# Side-chain swaps in a minibinder against a DUF985 domain-containing protein

The target, a DUF985 domain-containing protein from Actinomycetes: MDTTTTTRQIIDTLKLEPLAICNGFFRETWRDSHSTMIYWLLPADHFSGLHAATYPEIFTYHSGAPLEMTLLDDDGKPTRHVLGPDLESGQQPHLVVPAGVWQAAHTLGEYTLSSVIVAPPFTPEMVTVADPDTLGQQYPDYAENIRALTALGRLP

The starting minibinder, 91 residues long: SSEEEIIALEVIERLREYFDERGIRYVIKGVDVEKKEIEVLVIADDKTEEEMKEMAKEFKKLVDELYDEYGYNVTIYIENEDNKVVRVKKN

Computed backbone of the complex, before any changes:
């Protein structure tokens, strides 16, 4: 099992639950008519595959290893961004994923704990999971990159 | 958990042991138990495309072994920081 004792302790302490589509573990800690906020923990054995949200998502780093976020630009080309605390290395403690931008993520260590803010308030209908064949046909120059970044189901 | 799920977890453990022993960074992208498919992303940021092709030759042996032993179709994508991708799979 790749989930470490520390990762399990965080999940238990923050009462995180599995997140279905985007993977990892989460708990919604805030919701009103203007916004929502969650904790989001992505462990080493989870991969957040390409998906897009209707509204911007604001990620804030809290602890653990940095998170590599891959965003597709307008041509479908992957661009890499690191959510993390090491400013000298070019990591950023918070990142905004703009509305409609395809994103994937994986941790660079045992886990990454972050918060995600969405405004207006998050609903599951805001998220579209990439179909690698469809998206690859839309961006043929990057079809193999897109396939490499899509999720294949979930672990049991 | 079904017998199929137990086998999938065993294949995943074999993959983790292989990569961990070699100091290789990787993510299990997911598993499809129904189709007996597993996909892996290997993070090779410091490697050239040619070095990744050499890694792929070694990974092919593992992929073939896991198919022969468990019937699982494992695909390994190797990607570096320049967005070069090398794919390894059973045929």
């Amino acid at each position: 099992m790749d989930t470490t004792t520390t990762t399990r302790q965080i999940i238990d302490t923050l009462k995180l639950e599995p997140l279905a589509i985007c993977n990892g573990f989460f708990r919604e800690t805030w919701r009103d008519s203007h916004s929502t906020m969650i904790y989001w923990l992505l462990p080493a054995d989870h991969f957040s595959g390409l998906h897009a949200a209707t509204y911007p998502e604001i990620f804030t780093y809290h602890s653990g290893a940095p998170l590599e976020m891959t965003l597709l630009d307008d041509d479908g080309k992957p661009t890499r961004h690191v959510l993390g605390p090491d400013l000298e290395s070019g990591q950023q403690p918070h990142l905004v994923v703009p509305a409609g931008v395809w994103q994937a993520a994986h941790t660079l260590g045992e886990y990454t704990l972050s918060s995600v803010i969405v405004a207006p308030p998050f609903t599951p209908e805001m998220v579209t999971v990439a179909d690698p064949d469809t998206l690859g046909q839309q961006y043929p120059d990057y079809a193999e990159n897109i396939r490499a970044l899509t999720a294949l189901g979930r672990l049991p | 958990s079904s017998e199929e799920e137990i086998i999938a977890l065993e294949v995943i453990e074999r993959l983790r042991e292989y990569f961990d022993e070699r100091g290789i960074r990787y993510v299990i992208k997911g598993v499809d138990v129904e189709k007996k498919e597993i996909e892996v992303l290997v993070i090779a940021d410091d490697k050239t495309e040619e070095e990744m092709k050499e890694m792929a030759k070694e990974f092919k042996k593992l992929v073939d072994e896991l198919y022969d032993e468990y019937g699982y179709n494992v695909t390994i994508y190797i990607e570096n920081e320049d967005n070069k991708v090398v794919r390894v799979k059973k045929n």

The binder meets the target mainly through four strands. The site includes the target's Phe47 and His106, a strand bearing Pro78 and Arg80, and a helix running through Glu144 to Leu149 that leads into the loop around Leu152. All structures and outcomes here are computed, and none has been confirmed by experiment. Each variant makes its swaps in the incumbent, the best binder so far, and is judged against it.

1. K29E/E39H changes Lys29 on strand 1, which lies against target Phe47 and hydrogen-bonds to the backbone of Arg147, Ala148 and Thr150, and Glu39 on strand 2, which touches target Leu152. Predicted affinity falls sharply. The binder can no longer be placed reliably, so its new contacts are unknown. One plausible cause is that glutamate cannot donate hydrogen bonds to backbone carbonyls as lysine does.

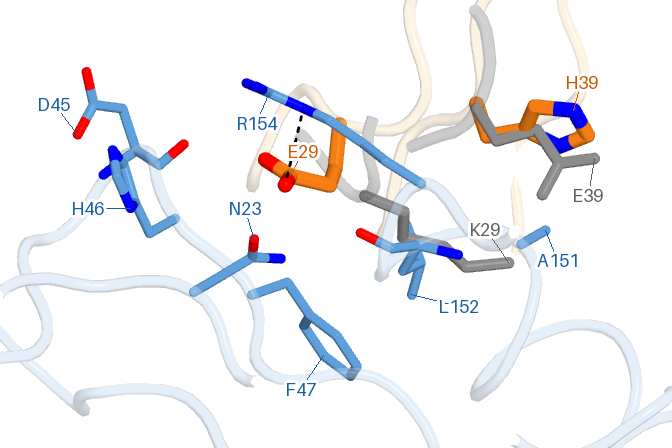
K29E/E39H, with old side chains in gray, new ones in orange, and target residues including Phe47 and Leu152 in blue. The close-ups each come from a single predicted structure, whose polar contacts are dashed; the description keeps to bonds found in a majority of the models.

2. Y26G/I38L replaces Tyr26 on strand 1, which has no lasting target contact, and Ile38 on strand 2, which grazes target Leu152. The modelled interface improves, and this becomes the incumbent. The new residues touch no more than the old, so their contacts do not explain the gain. Elsewhere, binder Val85 reaches target Glu144, while binder Arg16 and Glu79 lose their packing against target Asp2 and Arg80, respectively.

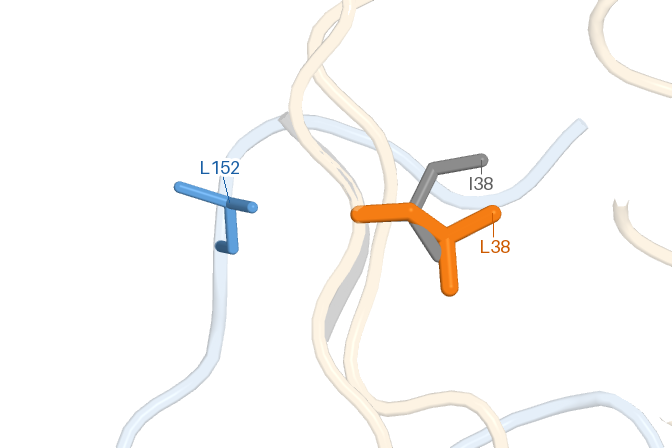
I38L beside target Leu152.

3. Y77F/N83F alters Tyr77 on strand 3, resting on target Arg147 and Ala148, and Asn83 on strand 4, hydrogen-bonded to target Arg80 and the Pro78 backbone. The calculation favors the pair, and both swaps carry forward. Phe77 keeps the same partners. Phe83 retains a backbone hydrogen bond to target Asn145 and spreads across Thr70, Pro78, Thr79 and Arg80. A broad ring may suit that surface better than a small amide, though neither swap is tested alone.

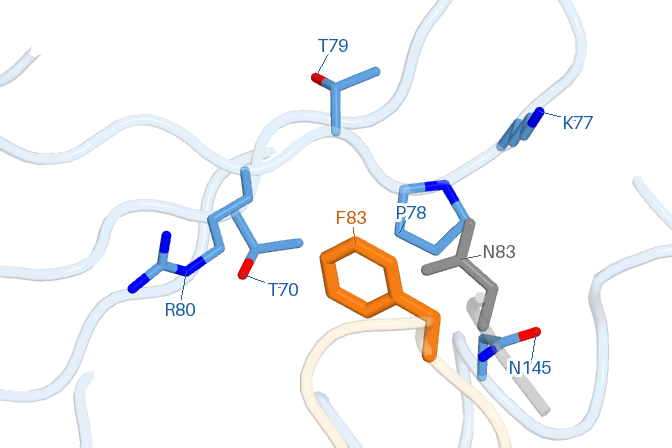
N83F among target Thr70, Pro78, Thr79, Arg80 and Asn145.

4. K29E/F83H replaces the lysine bonded to the end of the target helix and the ring covering the target's Pro78 patch. The modelled interface deteriorates badly. Glu29 still touches target Phe47 but makes none of the lysine's hydrogen bonds. His83 bonds to the target's Pro78 backbone but loses Thr70 and Thr79. Carbonyl oxygens exposed at the end of a helix generally welcome positive charge, so the charge reversal may hurt, as may the reduced packing.

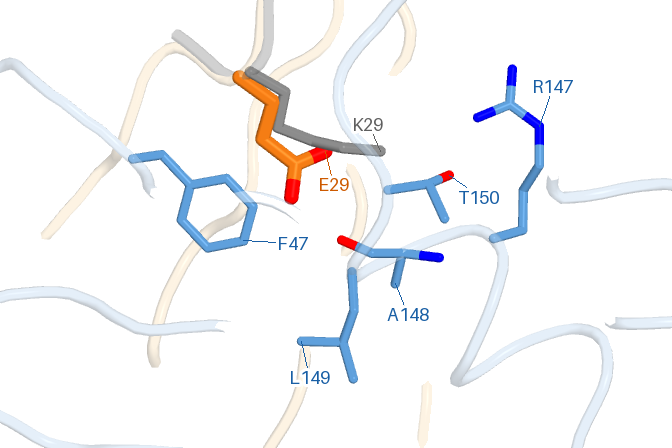
K29E with target Phe47 and Arg147 through Thr150.

5. L9E/D64Y changes Leu9 on helix 1 and Asp64 on helix 2, neither in regular contact with the target. Predicted affinity is essentially unchanged, and the incumbent stays. The new side chains also find no steady partner, which probably explains why such different chemistry is tolerated.

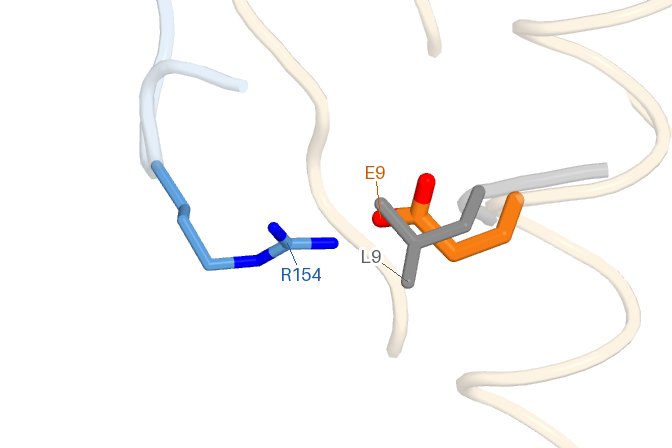
L9E shown with target Arg154.

6. R25K/F77Y swaps Arg25 on strand 1, hydrogen-bonded to the backbone of target Thr107, and restores the hydroxyl on the ring facing target Arg147 and Ala148. The calculation shows no real preference, so neither swap is kept. Lys25 only brushes target Thr107 through Gly109, while Tyr77 keeps the ring's contacts. Unless the effects cancel, neither the arginine's bond nor the hydroxyl seems to matter much.

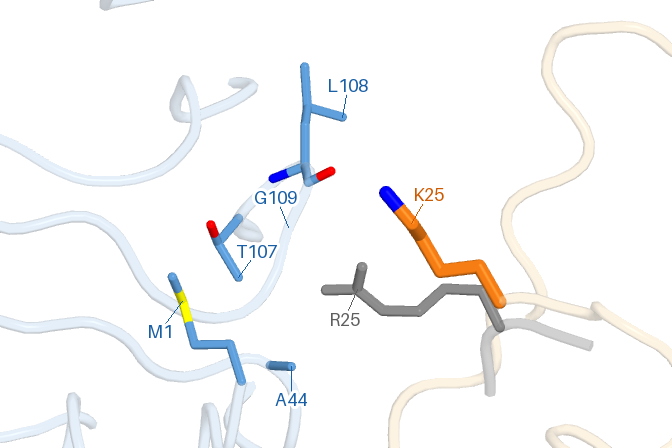
R25K near target Thr107, Leu108 and Gly109.

7. V31I/L41M involves Val31 on strand 1, whose backbone pairs with that of target Leu152 and Arg154, and Leu41 on strand 2, which touches target Phe47. The modelled interface holds level, leaving the incumbent in place. Ile31 keeps the Leu152 bond and trades the Arg154 bond for packing. Met41 additionally reaches target Ala148, but binder Lys29 stops packing there, so gains and losses may balance.

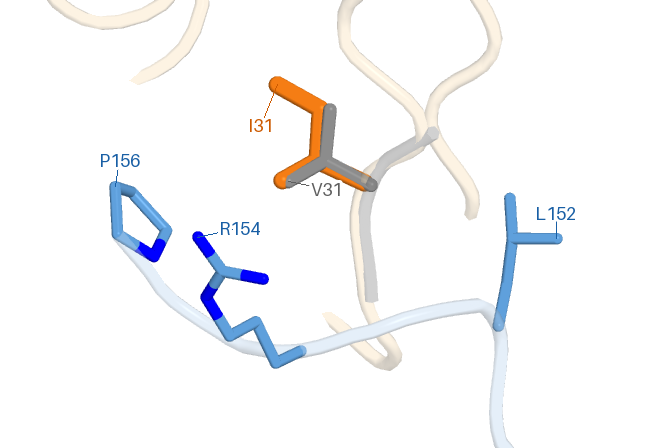
V31I with target Leu152, Arg154 and Pro156.

8. R16N/F83W replaces Arg16 on helix 1, salt-bridged to target Asp45, and enlarges the ring on the target's Pro78 patch. Predicted affinity hardly moves, and the incumbent stands. Asn16 bonds to the backbone of target Met1 instead. Trp83 covers the same residues as phenylalanine and adds a hydrogen bond to the Pro78 backbone, while binder Val85 loses target Ala148. The patch appears to accept either aromatic side chain.

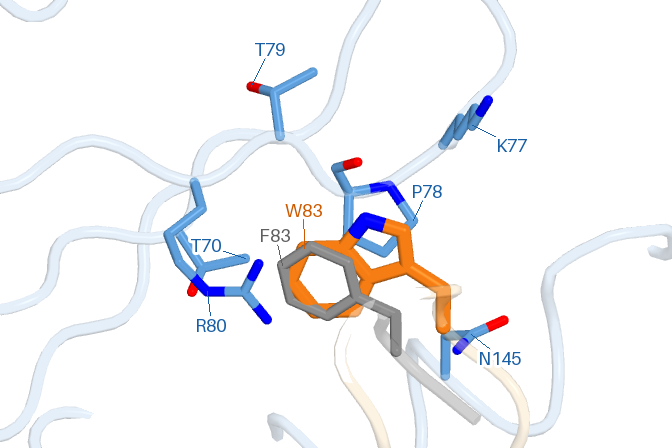
F83W among target Thr70, Pro78, Thr79 and Arg80.

9. R16H/V31E changes the same salt-bridging arginine, along with the valine whose backbone pairs with the target loop. The variant is neither favored nor disfavored, and is set aside. His16 has no persistent contact, and Glu31 merely skims target Leu152 and Gly153. The lost bonds would suggest a penalty, so the contacts do not account for this result.

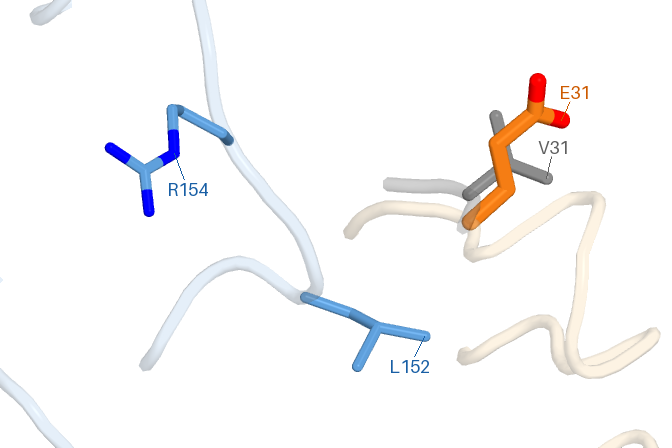
V31E beside target Leu152 and Arg154.

10. K29P/E39N replaces Lys29, which bonds to the target helix end and pairs with the Leu152 backbone, and Glu39, which touches Leu152 and in this incumbent forms a salt bridge with target Arg147. Predicted affinity falls. Pro29 touches target Phe47 and Leu152, but has neither an amino group nor a backbone NH to donate. Asn39 bonds to the backbone of target Ala151 and loses the salt bridge; binder Arg16 loses its bridge too. The new contacts probably fail to repay these polar losses.

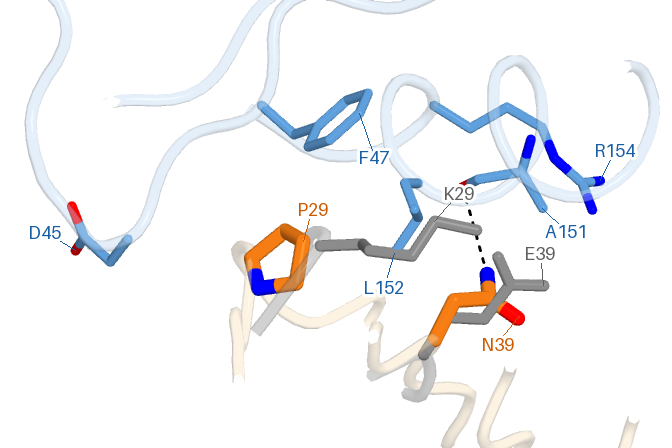
K29P/E39N near target Phe47, Ala151 and Leu152, with the old binder laid onto the new pose.

11. K29E/E37N combines charge reversal of the hydrogen-bonding lysine with a swap of Glu37 on strand 2, which lightly touches target Leu152. The calculation disfavors it. Asn37 remains just as peripheral, whereas Glu29 keeps only target Phe47, and binder Arg16 loses its salt bridge. The contact changes point toward position 29, although it is not isolated.

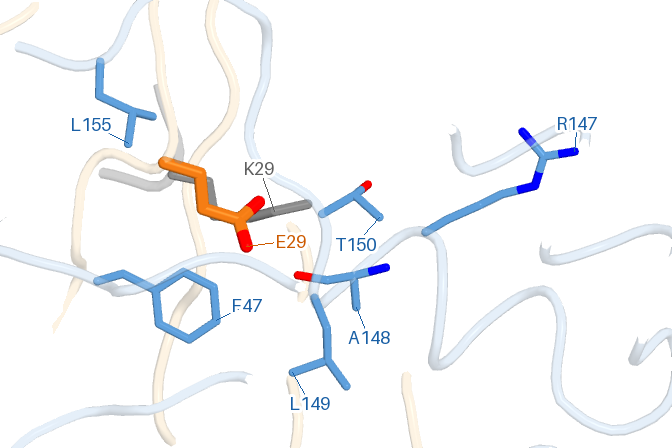
K29E with target Phe47, Arg147, Ala148, Thr150 and Leu155.

12. V27T/E39W changes Val27 on strand 1, lying against target Phe47, and Glu39, the partner of target Arg147 and Leu152. The modelled interface deteriorates. Thr27 still meets Phe47 and Trp39 still meets Leu152, but the salt bridge is gone. The cost could come from that lost charge pair, from placing a hydroxyl against a nonpolar ring, or from both.

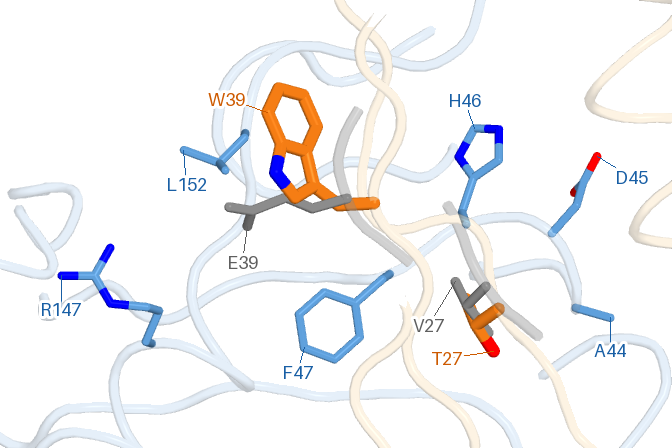
V27T/E39W with target Phe47, Arg147 and Leu152.

13. K29S/V31A shortens two strand 1 residues that pair with the backbone of target Leu152, one of them also bonded to the helix end. Predicted affinity drops. Both keep their Leu152 bonds, but Ser29 makes none to target Arg147, Ala148 or Thr150, probably because it is too short. Ala31 loses the bond to target Arg154 and touches Leu155. Pairing with Leu152 apparently cannot make up the difference.

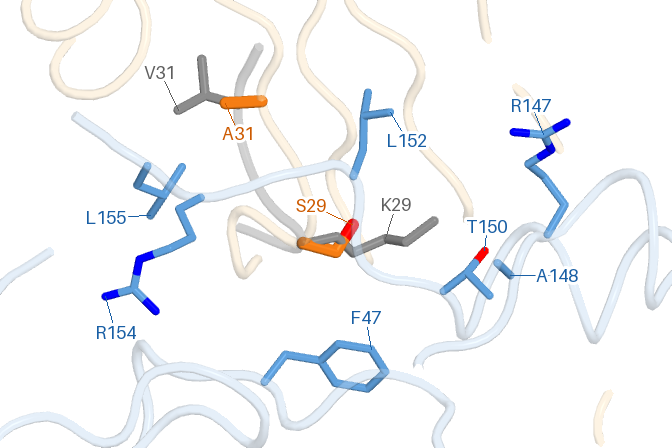
K29S/V31A with target Phe47, Arg147, Ala148, Thr150, Leu152 and Leu155.

14. D45M/V85L replaces the binder's own Asp45, a loop residue near the like-charged target Glu68, and Val85 on strand 4, which rests on target Glu144, Asn145 and Ala148. The calculation finds little difference, and the incumbent remains. Met45 touches target Arg80, and Leu85 keeps the valine's partners. The repulsion may have been weak to begin with, perhaps screened by water.

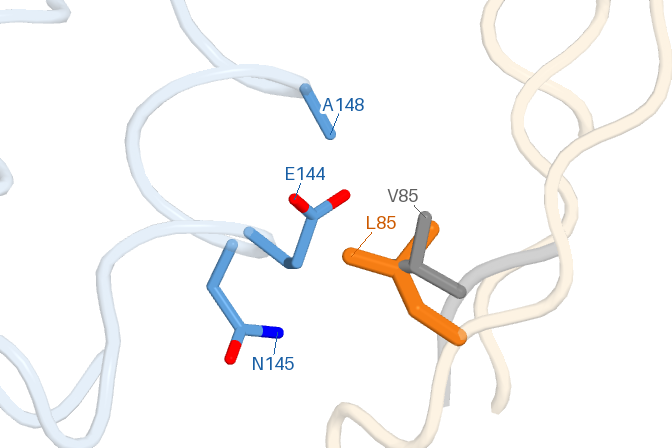
V85L against target Glu144, Asn145 and Ala148.

15. I6K/I43F changes Ile6 on helix 1, which has no stable target contact, and Ile43 on strand 2, which sits against target His106. Predicted affinity rises, and both swaps are kept. Lys6 finds no steady partner, Phe43 stays on His106, and binder Val85 loses target Glu144. An aromatic ring may fit the histidine better than a branched chain does, but a contribution from Lys6 cannot be excluded.

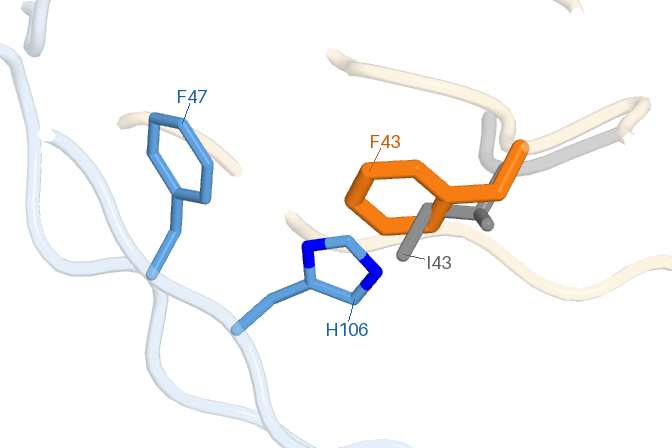
I43F beside target Phe47 and His106.

The best design overall carries I6K/Y26G/I38L/I43F/Y77F/N83F. The calculation strongly favors it over the start and models its interface with confidence.

Its sequence: SSEEEKIALEVIERLREYFDERGIRGVIKGVDVEKKELEVLVFADDKTEEEMKEMAKEFKKLVDELYDEYGYNVTIFIENEDFKVVRVKKN

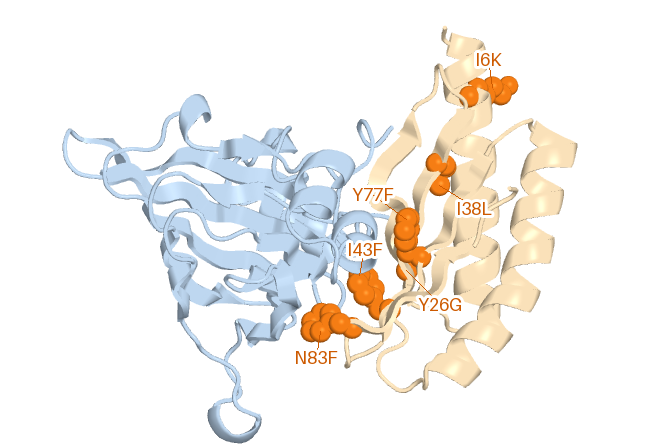
The final complex, with the target in pale blue, the binder in pale orange, and side chains that differ from the start as orange spheres.

Against this target, the predictions favor a lysine at binder position 29, long enough to lie on target Phe47 and donate hydrogen bonds to the backbone of Arg147, Ala148 and Thr150. They also favor nonpolar packing around it: binder Val27 and Leu41 on target Phe47, Phe43 on target His106, phenylalanine or tyrosine at 77 and valine or leucine at 85 on the target helix, and phenylalanine or tryptophan at 83 over target Pro78. Glutamate is the safest choice at binder position 39, beside target Leu152, while positions 9, 16, 25 and 31 appear tolerant.

The calculation disfavors every variant with glutamate, proline or serine at 29, and every one that replaces Glu39. Threonine at 27 and histidine at 83 also appear only in disfavored variants. Because all swaps come in pairs, each of these single-position preferences remains an inference.